The starting design is a 93-residue minibinder of three helices, set against a bacterial YbjN domain-containing protein. The structures described here, and every change in binding, come from computation rather than from experiment.

Target sequence: MSVARDPTSLARIQGDVQPVTDDSLKATLDGMGYEPKKLSKGFLISIKRDSWTYYIQLVLSSDSSKLGFNSNLGAVESPEAVTAEQWKKLLVSNEDIDPSFFYFDESHKKLYLHRSLDNRSLSASFLRQQIDNFCANIKSTGDLWKFTK

Starting design: SKKEKAEKRKEKRIKILKNLRKSLLKEFKEEAPDNPEMQKQISNVLQDAMDEVEDEIKEEEDLSEEEKEEAIKEELEILEDLYQMILKSLDSQ

Structure prediction before any mutation:
Amino acid sequence: MSVARDPTSLARIQGDVQPVTDDSLKATLDGMGYEPKKLSKGFLISIKRDSWTYYIQLVLSSDSSKLGFNSNLGAVESPEAVTAEQWKKLLVSNEDIDPSFFYFDESHKKLYLHRSLDNRSLSASFLRQQIDNFCANIKSTGDLWKFTK
Amino acid sequence: SKKEKAEKRKEKRIKILKNLRKSLLKEFKEEAPDNPEMQKQISNVLQDAMDEVEDEIKEEEDLSEEEKEEAIKEELEILEDLYQMILKSLDSQ
């Protein structure tokens, strides 16, 4: 297989499945009408739905193998004041919102909703579906994170 | 020492950015005083951007004076761009 010794040729044979880069992600988001704003890491988009606006950070992992969604749900200035029952309800809800999940950034004391996607075949329609579902998860769980500031 | 001076310059940059964030948040509260949920959202958006910039500044290698000026300009643009995005969403209610 003399043709196969060129890694570029192998990538083109498999090339229907190519990871997005920051540039192609931005272009895709622009083409979808989201008007992404560059952050230190990744991009921020805003999605107005009815009378509410969702803010989602989209960030490629350091090795570019994953595309992450982050949404800040608010600060938890005194984590020890949040009851075990409140934390448990967040964990229980993860079953209903998979592949989204809650996480707590202890260094900055912030609660987030997060989702991670494989960065292998991110069509615009798939990305739009994932963004819509992520927004739905933020909305459906609102009662669970009302304790944030 | 050289290391102490570098750390103080980093602290000064962070203070400038924090002051801008406070000013933008104050301005937004004046623009939308009856919308506490949106005030919370802009506070969160600006704080996230600020935290990322702070983390990068703290891990930064020594930069030339030209590199520092460009970094500050980019950092300020990030915050201002986010603020303008949020103001734009108010107008499109």
């Amino acid at each position: 297989m003399s043709v196969a010794r060129d890694p570029t040729s192998l990538a083109r044979i498999q090339g229907d499945v190519q990871p997005v880069t920051d540039d192609s992600l931005k272009a895709t988001l622009d083409g979808m009408g989201y008007e992404p704003k560059k952050l230190s890491k990744g991009f921020l988009i805003s999605i107005k739905r009815d009378s509410w606006t969702y803010y989602i950070q989209l960030v490629l992992s350091s090795d570019s193998s994953k595309l992450g969604f982050n949404s800040n749900l608010g600060a938890v200035e005194s984590p020890e004041a949040v009851t075990a029952e409140q934390w448990k309800k967040l964990l229980v809800s993860n079953e209903d919102i998979d592949p989204s999940f809650f996480y707590f950034d202890e260094s900055h004391k912030k609660l987030y909703l997060h989702r991670s996607l494989d960065n292998r075949s991110l069509s615009a329609s798939f990305l739009r579906q994932q963004i819509d579902n992520f927004c739905a998860n933020i909305k459906s769980t609102g009662d669970l994170w009302k304790f944030t500031k | 020492s050289k290391k102490e001076k570098a750390e103080k310059r980093k602290e000064k940059r962070i203070k400038i950015l924090k002051n801008l964030r406070k000013s933008l948040l104050k301005e937004f509260k004046e623009e939308a005083p009856d919308n506490p949920e949106m005030q919370k959202q802009i506070s969160n958006v600006l704080q996230d951007a600020m935290d990322e910039v702070e983390d990068e500044i703290k891990e930064e290698e020594d930069l030339s004076e030209e590199e520092k000026e460009e970094a500050i300009k980019e950092e300020l643009e990030i915050l201002e761009d986010l603020y303008q995005m949020i103001l734009k969403s108010l107008d499109s209610q």

The binder's second and third helices lie across the target's strands and neighbouring loops. From the second, Glu37 and Gln41 touch the target's Trp52, Lys40 hydrogen-bonds to Thr148, and Val45 rests against Leu44 and Tyr55. The binder's Asp48 and Asp51 form salt bridges with the target's Lys110. From the third helix, Ile78, Leu82, Met85 and Ile86 cover the target's Leu39, Leu44 and Tyr55. This design is the current lead when the trials begin.

The D48L variant is predicted to bind the target less well. Asp48, in the second helix, hydrogen-bonds to the target's Asn72 and Tyr112 as well as pairing with Lys110. Leucine still touches Asn72 and Tyr112 but can form none of these bonds, which suggests that nonpolar bulk is a poor substitute for the carboxylate.

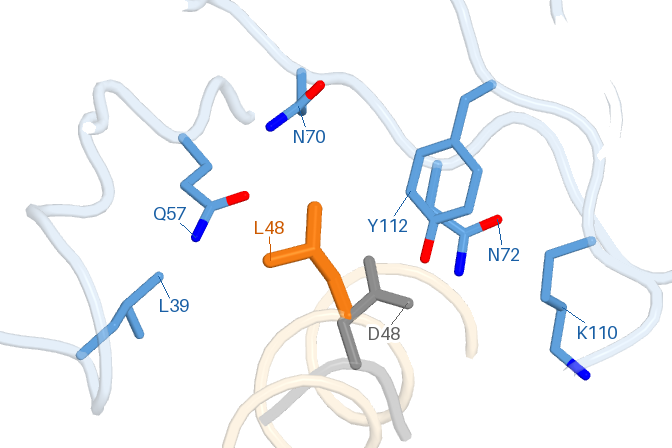
D48L near the target's Asn72, Lys110 and Tyr112, with the old side chain gray, the new one orange and target residues blue. Dashes in these pictures mark polar contacts in a single prediction; the text follows the consensus of the predictions, so the two can differ.

Introduced into the binder, D48N/D81Q/L82Y gives a much lower predicted affinity. The edits remove the charge at position 48, change a third-helix aspartate that only grazes the target's Lys37, and enlarge a leucine lying against Leu39 and Leu44. The variant cannot be placed on the target with confidence, so its contacts are unknown and no single edit can be blamed.

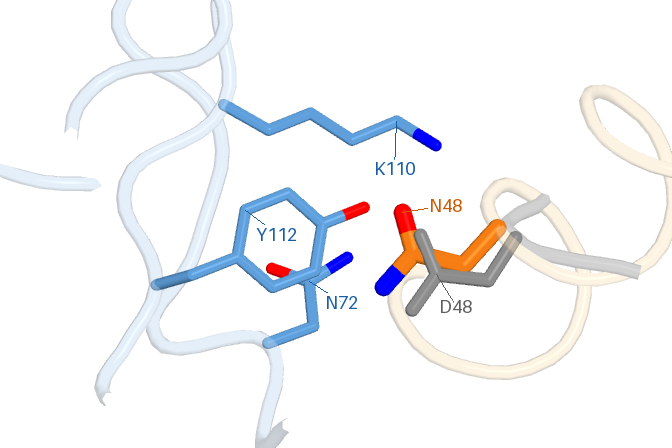
D48N laid onto the earlier design's pose, with the target's Asn72, Lys110 and Tyr112.

As far as predicted binding goes, D51G is strongly beneficial. Asp51, in the second helix, touches the target's His108 and pairs with Lys110, whereas glycine makes no lasting contact. The binder's Gln47 now hydrogen-bonds to Lys110 and its Ala49 reaches Leu39, although its Leu82 leaves Leu39 and Leu44. Removing the side chain may let the helix settle more favorably. This variant becomes the current lead.

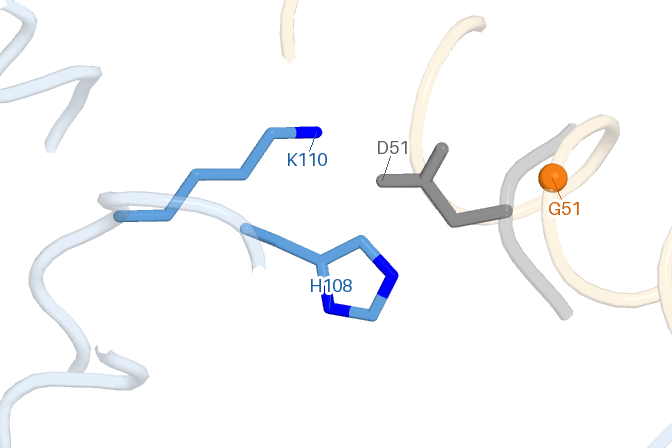
D51G beside the target's His108 and Lys110.

The M85E/I86V/S92A variant is expected to bind far more weakly. All these edits lie in the third helix, where Met85 spans the target's Lys37, Leu44, Ile45, Ser46 and Tyr55. Glutamate bonds with Lys37 and Ser46, but gives up the hydrophobic neighbours and approaches the like-charged Glu35. Val86 and Ala92 make closer contact with the target's Tyr55 and Lys48, respectively. The lost methionine contacts are a plausible, though not isolated, cause.

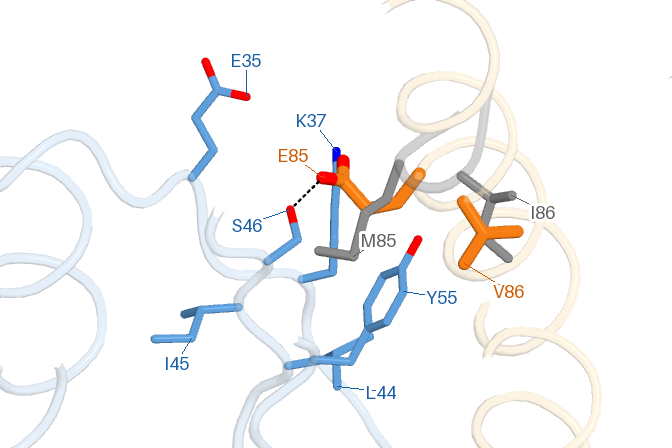
M85E and I86V with the target's Glu35, Lys37, Leu44, Ile45, Ser46 and Tyr55.

With I78T in the binder, the computed affinity is severely compromised. Ile78, in the third helix, lies against the target's Leu39, while the smaller, more polar threonine only brushes Lys38. The binder's Ala49 also loses Leu39, so this loop leucine appears to need a hydrophobic partner.

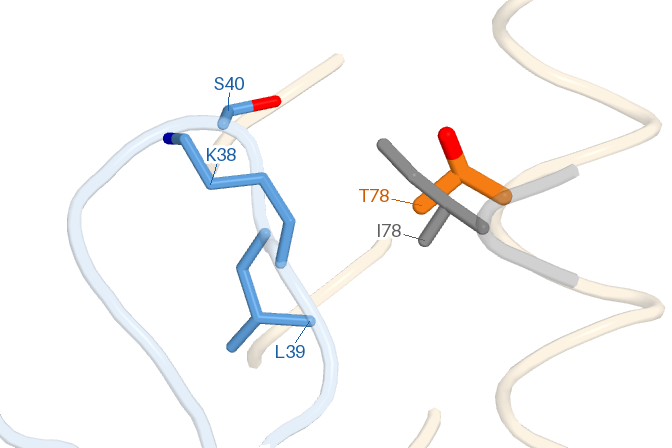
I78T beside the target's Lys38, Leu39 and Ser40.

For modelled binding, E52A/E56K/M85F is detrimental. In the second helix, Ala52 gives up the glutamate's contact with the target's Lys41 and its hydrogen bond to Gln57, and Lys56 loses a faint contact with Ser40. Phe85 retains only Lys37 among the methionine's partners. A rigid ring may follow this surface less well than a flexible chain, but the edits' effects cannot be separated.

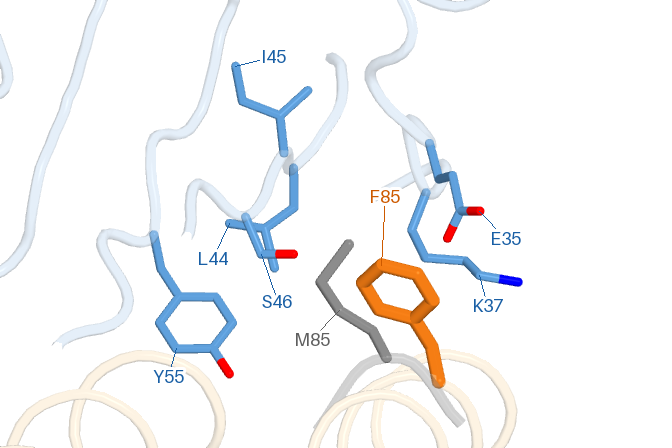
M85F with the target's Lys37, Leu44, Ile45, Ser46 and Tyr55.

The Q41K variant binds much less well, according to the prediction. Like the glutamine, lysine at this second-helix position hydrogen-bonds to the backbone of the target's Thr53 and touches Tyr55. The binder's Glu37 loses Trp52 and its Ala49 loses Leu39, but the contacts do not readily explain so large a drop. A charge may be costly in this partly enclosed site.

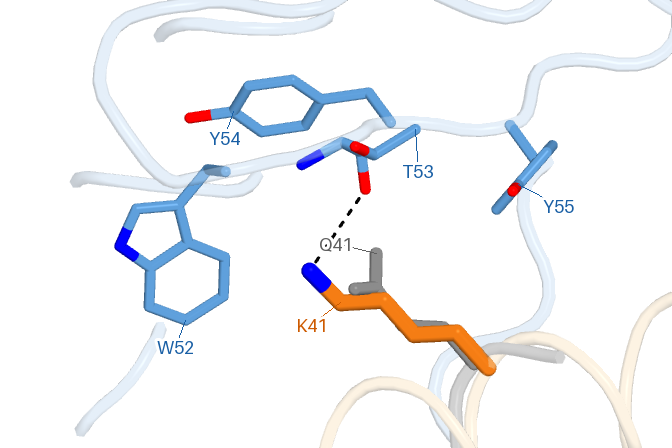
Q41K near the target's Trp52, Thr53, Tyr54 and Tyr55.

Placed in the third helix, S89Y lowers the expected affinity. Ser89 touches the target's Thr53 and hydrogen-bonds to Tyr55. Tyrosine keeps only a packing contact with Tyr55, suggesting that a small hydroxyl fits this gap better than a large ring.

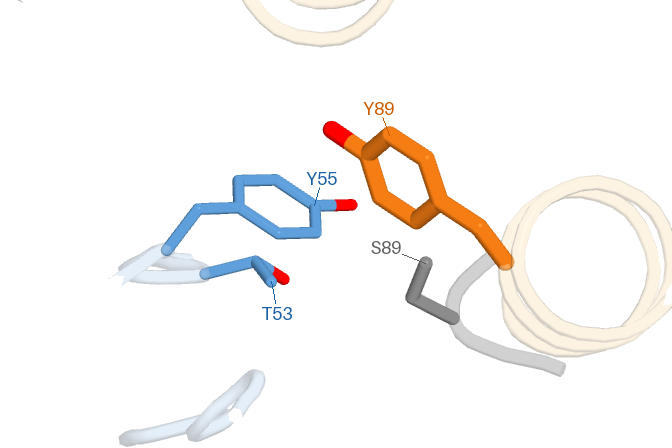
S89Y beside the target's Thr53 and Tyr55.

In terms of predicted binding, E27H is beneficial. Glu27, in the first helix, has no stable contact, whereas histidine both leans against the target's Tyr55 and hydrogen-bonds to it, as a polar aromatic ring is well suited to do. The pose also shifts: the first helix's Ile16 and Leu20 take over the target's Leu39 from Ala49 and Ile78. The gain may reflect this rearrangement as much as the histidine itself. The variant, which retains D51G, becomes the current lead.

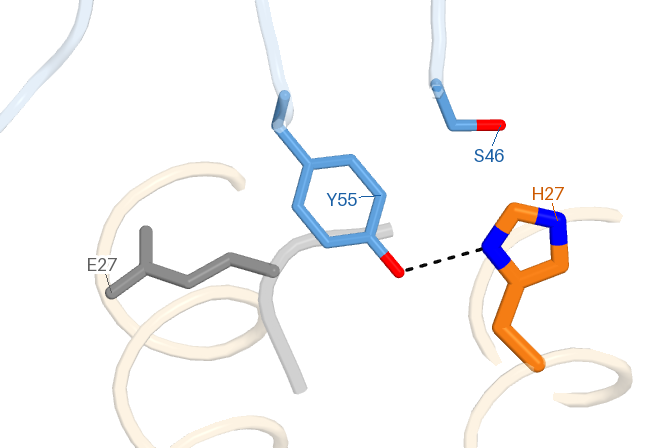
E27H with the target's Ser46 and Tyr55, the old binder laid onto the new pose.

The L20K variant is predicted to bind far worse. Leu20 rests against the target's Leu39, but lysine finds no steady partner. The pose shifts, with the binder's Ile16 also leaving Leu39 and its Leu82 moving in. The first helix probably needs a nonpolar side chain here to hold its place.

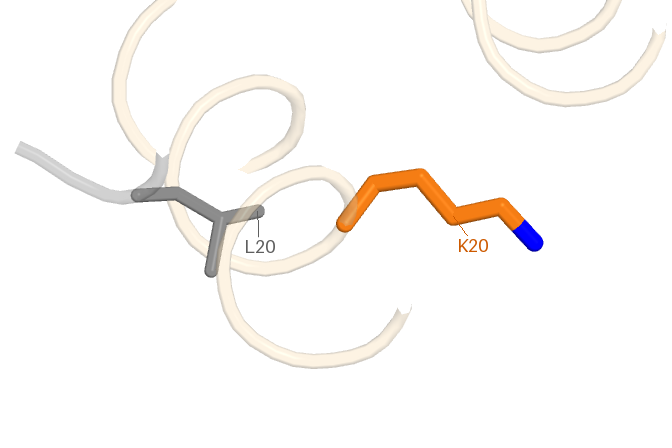
L20K, the old binder laid onto the new pose, with no target residue close enough to be drawn.

Introduced together, K15E/R21K/E37Q gives an improved computed affinity. Positions 15 and 21, in the first helix, have no stable target contact before or after. Gln37 keeps the glutamate's contact with the target's Trp52 and adds a hydrogen bond to the Thr53 backbone, to which an amide can donate as a carboxylate cannot. That bond is a plausible contributor, though no variant isolates it. All three edits are carried into the current lead.

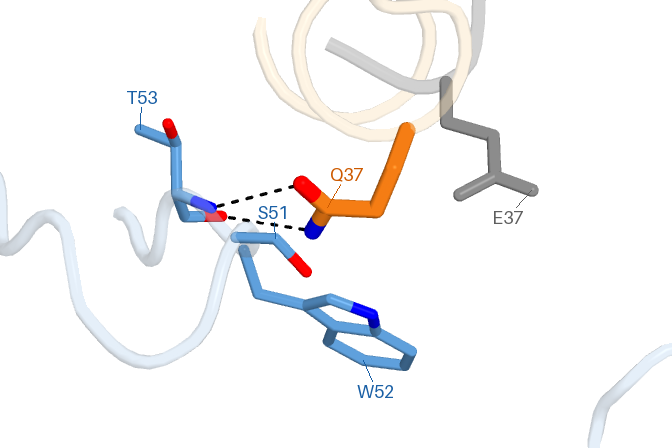
E37Q beside the target's Ser51, Trp52 and Thr53.

As far as expected binding goes, V45E is strongly detrimental. Valine and glutamate at this second-helix position both contact the target's Leu44 and Tyr55. With the partners unchanged, the likely cost is that of burying a charge against a largely nonpolar surface.

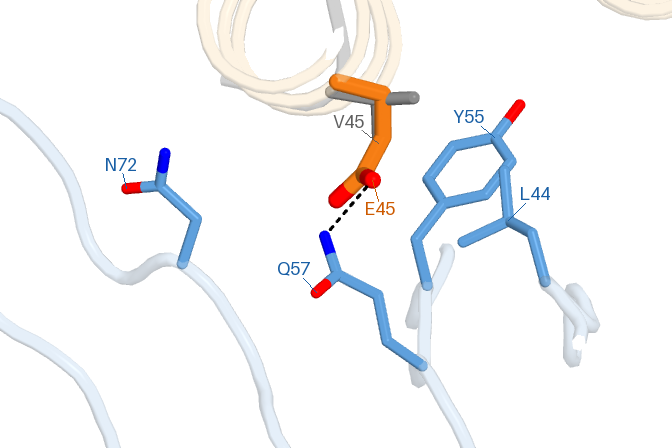
V45E with the target's Leu44, Tyr55, Gln57 and Asn72.

The K12E/N35D/A71F variant is modelled to bind much more weakly. Positions 12 and 71, in the first and third helices, have no lasting target contact in either form, and loop residue 35 loses only a marginal one with the target's Ser51. The pose nevertheless shifts, and the binder's Ile16 and Leu20 leave Leu39. The effect seems indirect, and the contacts do not show which edit causes it.

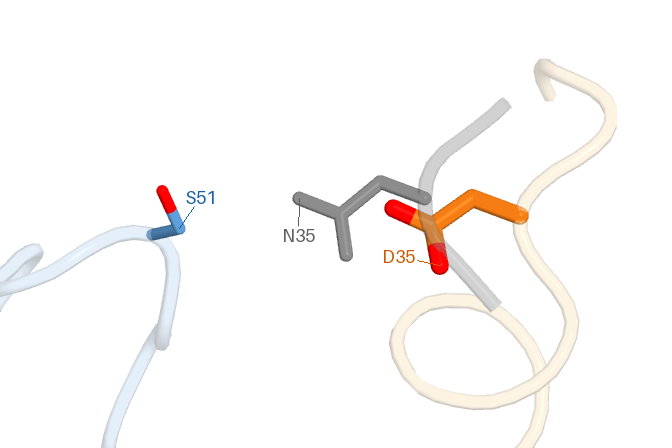
N35D near the target's Ser51.

Introduced into the first helix, L20H sharply reduces the predicted affinity. Histidine fails to keep the leucine's contact with the target's Leu39. As the pose shifts, the binder's Ile16 loses Leu39 and its Leu24 loses Tyr55, while Ile78 returns to Leu39. Together with L20K, this points to a need for hydrophobic character at position 20.

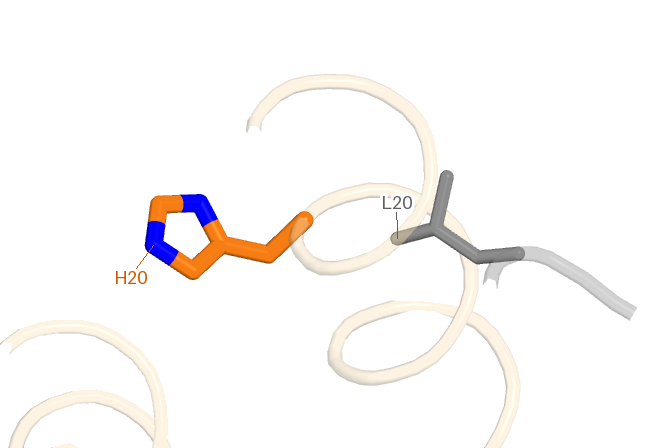
L20H, the old binder laid onto the new pose, with no target residue near enough to be drawn.

Judged by computed binding, D48N alone is detrimental. Asparagine keeps the aspartate's hydrogen bond to the target's Tyr112 and gains one to Gln57, but loses Asn72. Asp48 has no salt bridge with Lys110 in the current lead, so its value probably lies in bonding to Asn72 and Tyr112 together, which neither asparagine nor leucine achieves.

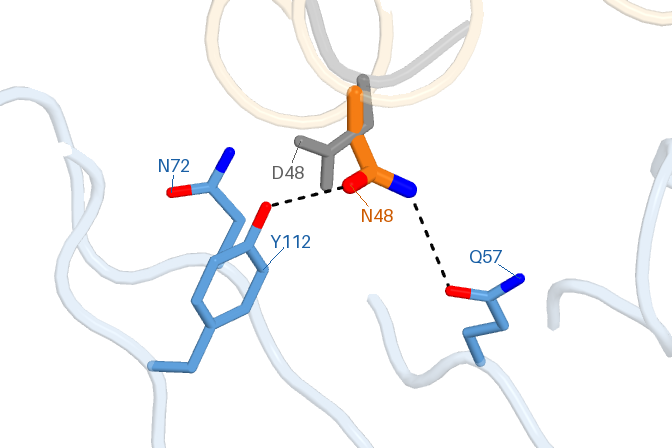
D48N with the target's Gln57, Asn72 and Tyr112.

The K40Q variant is predicted to bind about equally well. Lys40, in the second helix, hydrogen-bonds to the target's Thr148 and touches Lys149, whereas glutamine only grazes Lys149. These bonds to the end of the target chain apparently contribute little, perhaps because they are exposed to water. The current lead keeps its lysine.

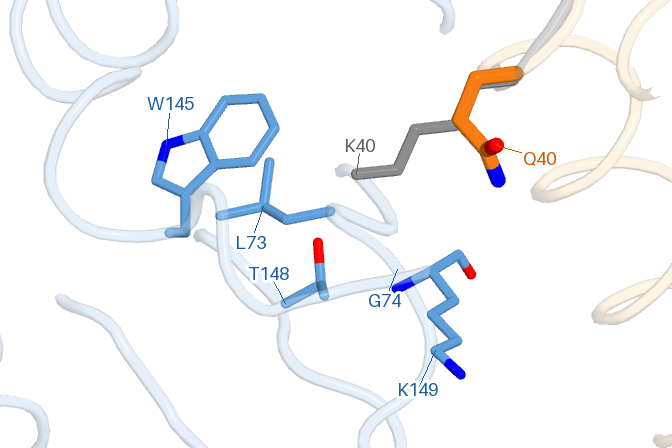
K40Q near the target's Trp145, Thr148 and Lys149.

The best design overall carries K15E/R21K/E27H/E37Q/D51G. It is predicted to bind far better than the starting design, with a confidently modelled interface formed by the first and second helices.

Final design: SKKEKAEKRKEKRIEILKNLKKSLLKHFKEEAPDNPQMQKQISNVLQDAMGEVEDEIKEEEDLSEEEKEEAIKEELEILEDLYQMILKSLDSQ

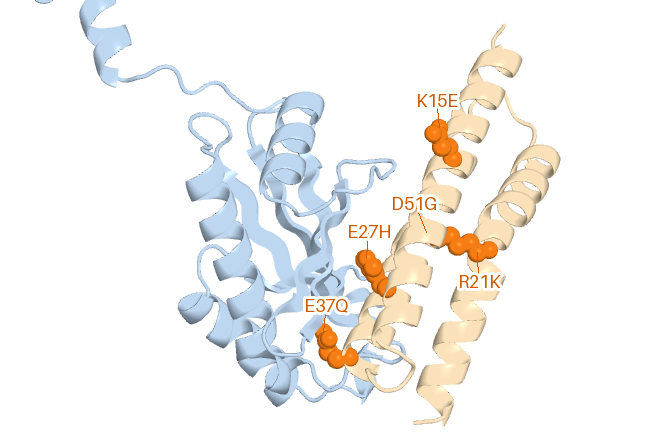
The final complex, with the target pale blue, the binder pale orange and side chains that differ from the start as orange spheres.

For this target, the predictions favor hydrophobic cover over Leu39, Leu44 and Tyr55, flanked by well-placed hydrogen bonds. The binder's Ile16 and Leu20 cover Leu39, as Ile78 does in the earlier pose, and its Val45 meets Leu44 and Tyr55. The favored polar residues are histidine at binder position 27 and glutamine at 41, both against the target's Tyr55, and aspartate at 48, between Asn72 and Tyr112. Glycine is preferred to aspartate at 51, glutamine at 37 may help by reaching the target's Thr53 backbone, and position 40 accepts lysine or glutamine. The predictions argue against polar or charged replacements for the hydrophobic residues facing Leu39 and Leu44, against lysine at 41, and against losing the carboxylate at 48. In the earlier pose, they also disfavor a bulky ring at 89.